User: The target is a YbaK/aminoacyl-tRNA synthetase-associated domain-containing protein from an Anaerolineae bacterium: MGQAIYQSIQRYFQDHAIPYREIHHAPGARTEDYHQAVGCEYQQQAKCLFLKVAEAERIYFVICAIPAQKKANFKTLRRLLNAKEVRFATVEELKNVTGCDLGELAPLGKLFDVPLLMEKQLLEQTEIFINAGRLDVSFAFHPLHLQRVEEPLVFEIQDVEP

The starting design is a 94-residue minibinder: RRKQKLKVIPQTPSQILSFAKVQKRNPDKSPDLYRKENGGKPPKPVTAEELAAQLRATFKALLESGANYISGEDEDDEDTDEQWDEYERLLREQ

Where do they meet?

Advisor: The binder's first strand pairs with the target strand around Glu156 and Gln158. Helix 1 lies across target Asp113 to Leu117, helix 2 sits by target Ile59, and helix 3 meets target Leu80. Helix 4 runs past target Phe88 and Leu102. All structures and binding effects here are computed, not measured. Each variant builds on the baseline, the best design so far.

User: What does F19Q+L51Q+L91M do to binding?

Advisor: It greatly weakens predicted binding. Binder Phe19 covers a hydrophobic patch formed by target Tyr60, Pro115, Leu116, Leu117 and Leu153, and polar glutamine finds no lasting contact there. Binder Gln51 reaches part of that patch, while Met91 keeps target Ala29 and Leu102 but loses Arg30. Losing the ring is a plausible cause, though it isn't isolated.

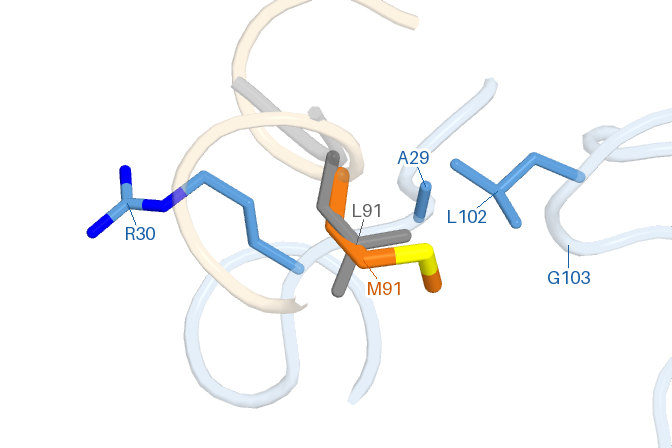
L91M, with the old side chain gray, the new one orange, and target Ala29, Arg30, Leu102 and Gly103 blue. Only one of the repeated predictions is pictured each time, with dashes for its possible hydrogen bonds; the text counts only contacts that most of the models share.

User: Does S14T+V22W+R92V make this a better binder?

Advisor: No, a far worse one is predicted. Binder Val22 nestles against target Asp113, Val114 and Pro115, and tryptophan loses them all, perhaps because it cannot fit. Binder Thr14 lacks serine's hydrogen bond to target Glu151, while Val92 still touches target Arg30.

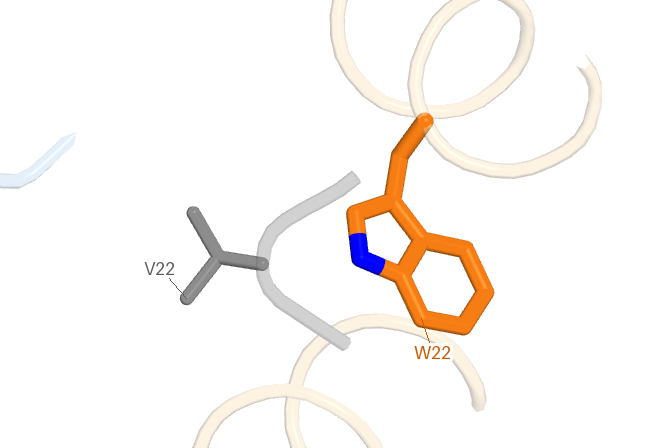
V22W, with the old binder laid onto the new pose.

User: Does F19K+Y34L+R92E reduce the hold on the target?

Advisor: Yes, the modelled hold is reduced. Binder Lys19 leaves the hydrophobic patch, where a charge is probably costly to bury, and Leu34 loses tyrosine's contact with target Ile59. Binder Glu92 stays against target Arg30 without forming a salt bridge.

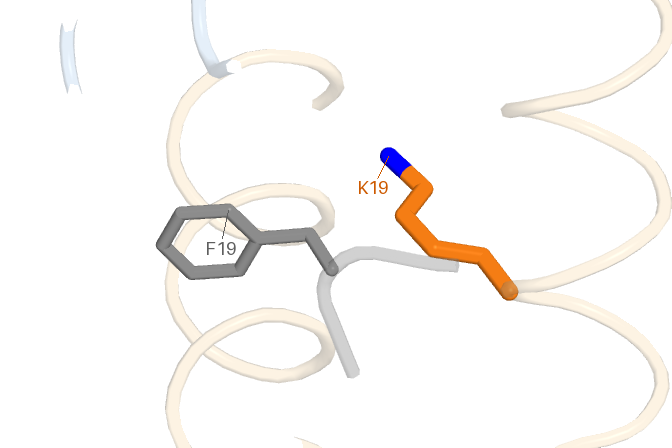
F19K, with the old binder superimposed on the new pose.

User: Is Q11N+V22T+W84Y worse at binding than the baseline?

Advisor: Yes, it is predicted to be much worse, and the pose shifts. Binder Trp84 fills a pocket in the target, and the smaller tyrosine loses its Lys47, Leu49 and Ile66 side. Binder Thr22 loses valine's contacts despite its similar size, suggesting that polarity matters there too. Binder Asn11 trades a hydrogen bond with target Val154 for bonds with Gln147 and Pro152.

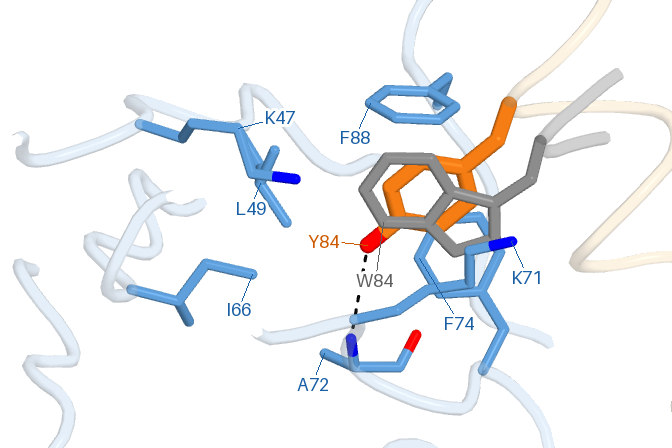
W84Y among target Lys47, Leu49, Ile66, Lys71 and Phe88.

User: Is R2L+Q4Y+F59L expected to enhance or reduce affinity?

Advisor: It is expected to do neither, so the starting design remains the baseline. Binder Tyr4 gives up glutamine's hydrogen bonds to the target backbone but rests against target Lys71, Ile157 and Asp159. Binder Leu59 loses target Leu153, which binder Leu55 picks up, possibly compensating. Binder Arg2 has little contact to lose.

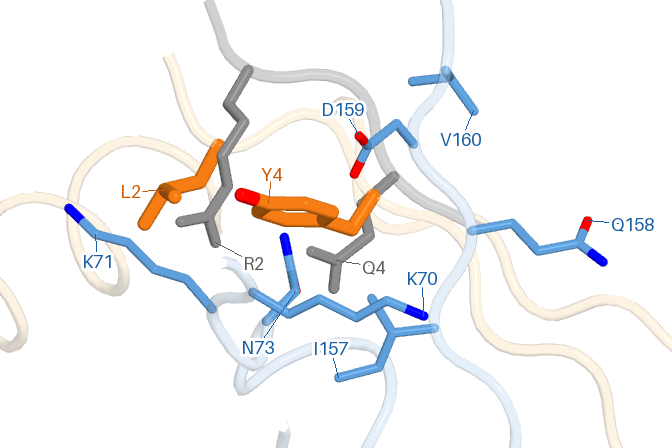
Q4Y and R2L, shown with target Lys71, Asn73, Ile157 and Asp159.

User: Is S30N+D77F deleterious to binding?

Advisor: Yes, it is computed to be deleterious. In a binder loop, Asp77 hydrogen-bonds to target Asn73, whereas phenylalanine can only lean against it. Binder Asn30 gains contact with target Asn96, and binder Leu91 loses target Ala29. These small changes don't clearly explain the decline.

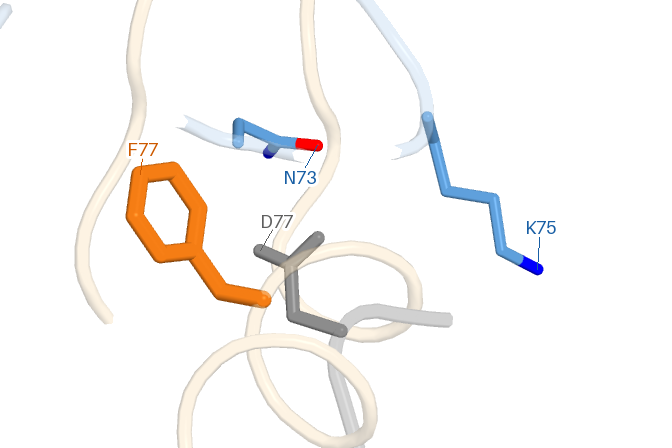
D77F beside target Asn73 and Lys75.

User: What does L33S+Y34R do to binding?

Advisor: It weakens binding in the model. In helix 2, binder Leu33 touches target Phe61 and Glu93, and binder Tyr34 touches target Ile59. Neither replacement keeps a stable contact, so small polar serine and charged arginine seem poorly matched to this partly hydrophobic surface.

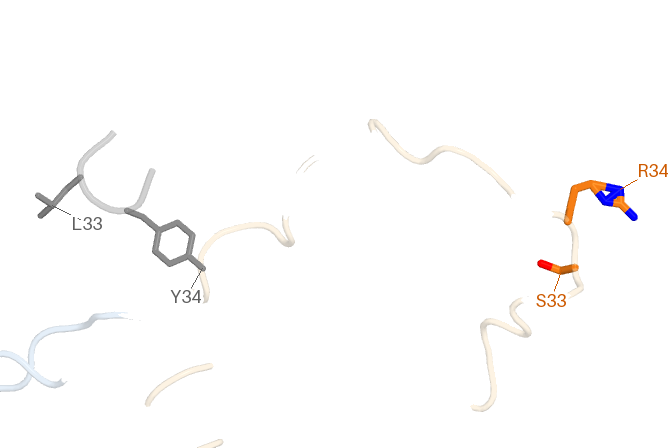
L33S and Y34R, with the old binder overlaid on the new pose.

User: Does I9M+F19M+L33N make the binder better?

Advisor: No, the prediction is a worse binder with a shifted pose. Binder Met9 adds contact with target Glu156 and a backbone hydrogen bond to target Val154, but binder Met19 and Asn33 both disengage. Methionine is hydrophobic, so position 19 may also need phenylalanine's flat, rigid shape.

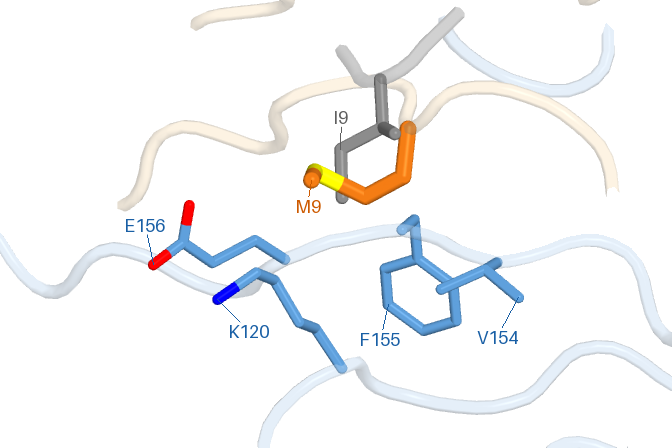
I9M with target Lys120, Val154, Phe155 and Glu156.

User: Does D77E+D79K+W84Q loosen the binder's hold?

Advisor: Yes, the predicted hold is looser. In helix 4, binder Gln84 keeps the hydrogen bond to target Ala72's backbone but, like tyrosine, loses target Lys47, Leu49 and Ile66, suggesting that the pocket needs tryptophan's larger ring. Binder Glu77 still hydrogen-bonds to target Asn73, and binder Lys79 gives up only a faint contact with target Arg87.

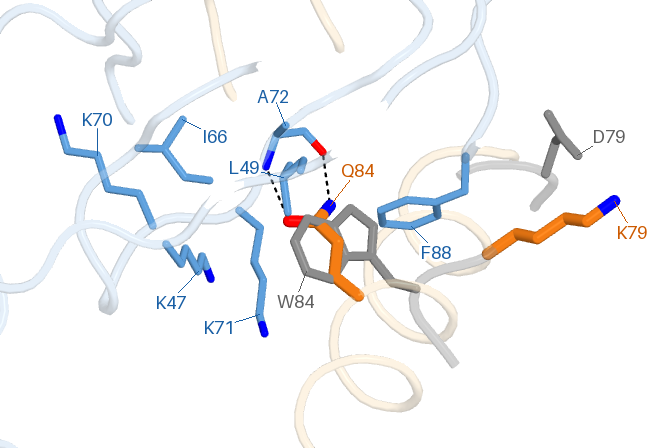
W84Q and D79K with target Lys47, Leu49, Ile66, Lys71, Ala72 and Phe88.

User: Is V22E+Q94R worse at binding than the baseline?

Advisor: Yes, it is modelled as worse, and the pose moves. Binder Glu22 loses valine's contacts, plausibly because an acid suits neither the nonpolar surface nor target Asp113. Binder Arg94 gains a salt bridge to target Glu104 and touches target Ala29 and Leu135, which apparently doesn't make up the loss.

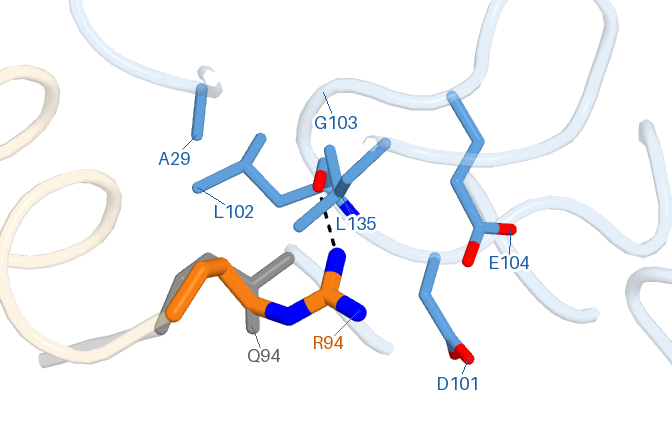
Q94R with target Ala29, Leu102, Glu104 and Leu135.

User: Should N26S+P27M+K29R raise or lower affinity?

Advisor: It is expected to raise it, and this variant becomes the baseline. Binder Pro27 has no stable target contact, whereas methionine's long, flexible side chain reaches target Arg58 and Tyr60. Binder Ser26 keeps a hydrogen bond to the backbone of target Phe61, and Arg29 forms one to that of target Phe112. Binder Tyr34 also gains target Glu57 and Arg58. The wider coverage may explain the gain, but no single mutation can be credited.

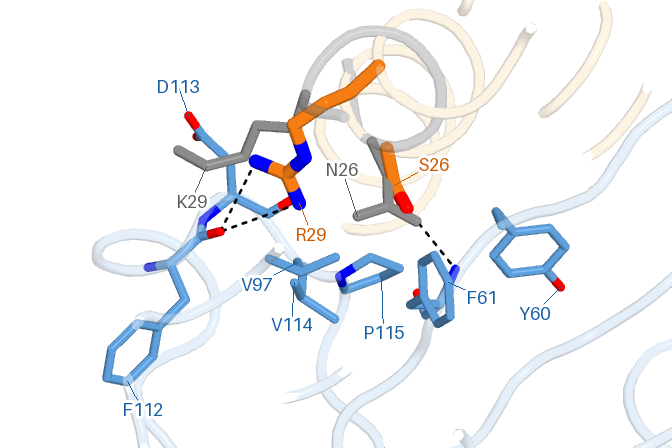
N26S and K29R with target Tyr60, Phe61, Phe112 and Asp113.

User: Is I16F+S71N+E73D deleterious to binding?

Advisor: No, it is predicted to be about neutral, so these mutations aren't kept. Binder Phe16 sits more fully against target Leu153, which binder Phe19 already touches. Binder Asn71 only grazes target Thr76 and Arg79, as serine does, and Asp73 just brushes target Lys75.

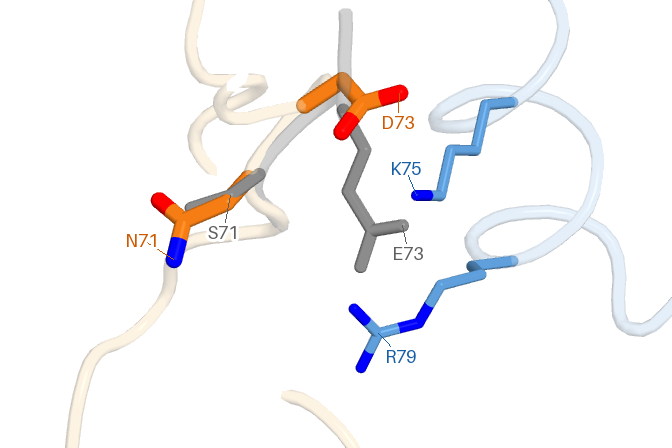
S71N and E73D with target Lys75 and Arg79.

User: What does F19R+L33Y+L62H do to binding?

Advisor: It weakens computed binding. Binder Arg19 loses the hydrophobic patch, like the earlier replacements there. Binder Tyr33 gives up leucine's contact with target Phe61. Binder His62 exchanges nonpolar contact with target Leu80 for hydrogen bonds to the backbone of target Arg79 and Leu80.

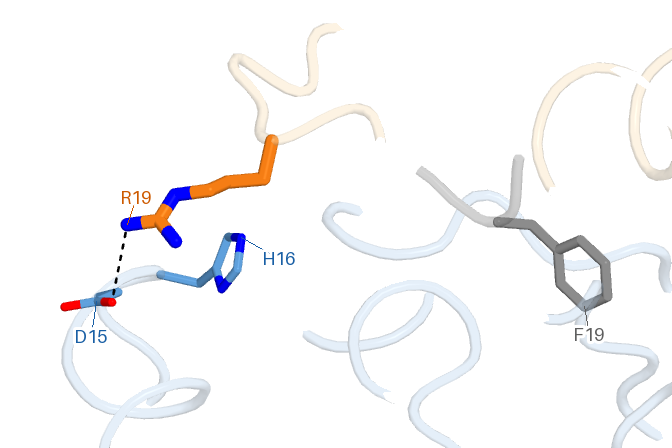
F19R with target Asp15 and His16, the old binder laid onto the new pose.

User: Does K5R+S30N make this a better binder?

Advisor: Yes, it is predicted to, and both mutations join the baseline. Binder Arg5 preserves the backbone pairing with target Gln158 and the contact with target Val160, while its side chain now lies along Gln158 and hydrogen-bonds to it. That may reinforce the paired strands. Binder Asn30 only skims target Phe61 and Val97, and its contribution isn't separated.

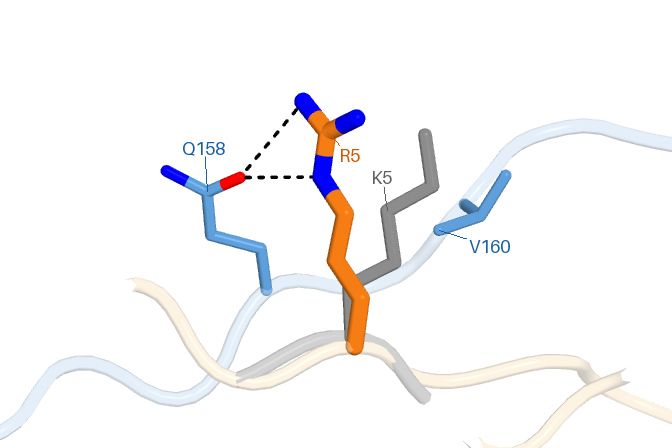
K5R with target Gln158 and Val160.

User: Does D77F+T80S+E88D reduce the hold on the target?

Advisor: No, the modelled hold is about the same, and the baseline stays. Binder Ser80 retains the hydrogen bond to target Phe74's backbone, and Asp88 retains the salt bridge to target Lys71, as their conserved chemistry allows. Binder Phe77 touches target Asn73 in place of Lys75, so D77F appears tolerable in this setting.

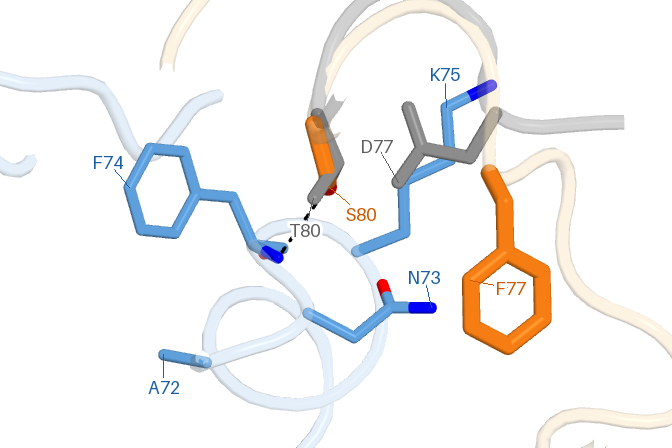
T80S and D77F with target Ala72, Asn73, Phe74 and Lys75.

User: Which design is best overall?

Advisor: The one carrying K5R+N26S+P27M+K29R+S30N, which has a confidently modelled interface and is predicted to bind better than the start: RRKQRLKVIPQTPSQILSFAKVQKRSMDRNPDLYRKENGGKPPKPVTAEELAAQLRATFKALLESGANYISGEDEDDEDTDEQWDEYERLLREQ

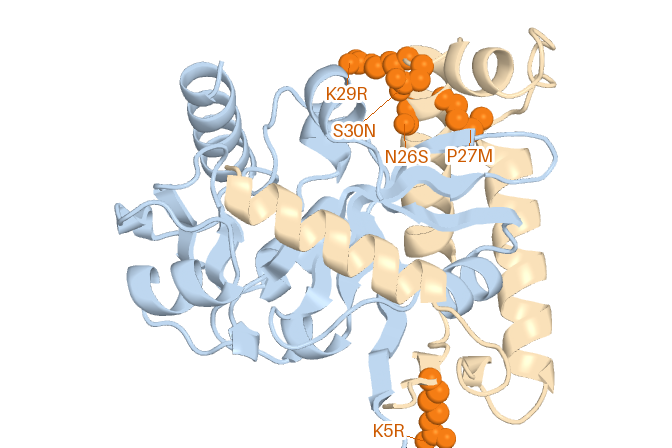
The final complex, with the target pale blue, the binder pale orange and the mutated side chains as orange spheres.

User: What does this target want from a binder?

Advisor: The predictions favor well-fitted hydrophobic anchors: binder Phe19 on the target patch around Pro115 and Leu153, compact Val22 beside it, Leu33 and Tyr34 over target Ile59 and Phe61, and the large ring of Trp84 reaching target Leu49 and Ile66. They also favor a paired first strand with Arg5 against target Gln158, and Ser26, Met27 and Arg29 together in helix 1, combining polar bonds with reach toward target Arg58 and Tyr60.

They disfavor variants that remove the ring at binder position 19, put bulk or polarity at 22, make 33 and 34 polar, or shrink 84, even when new contacts appear elsewhere. Binder positions 80 and 88 seem to accept conservative swaps. Because the mutations come in groups, each of these preferences is an inference.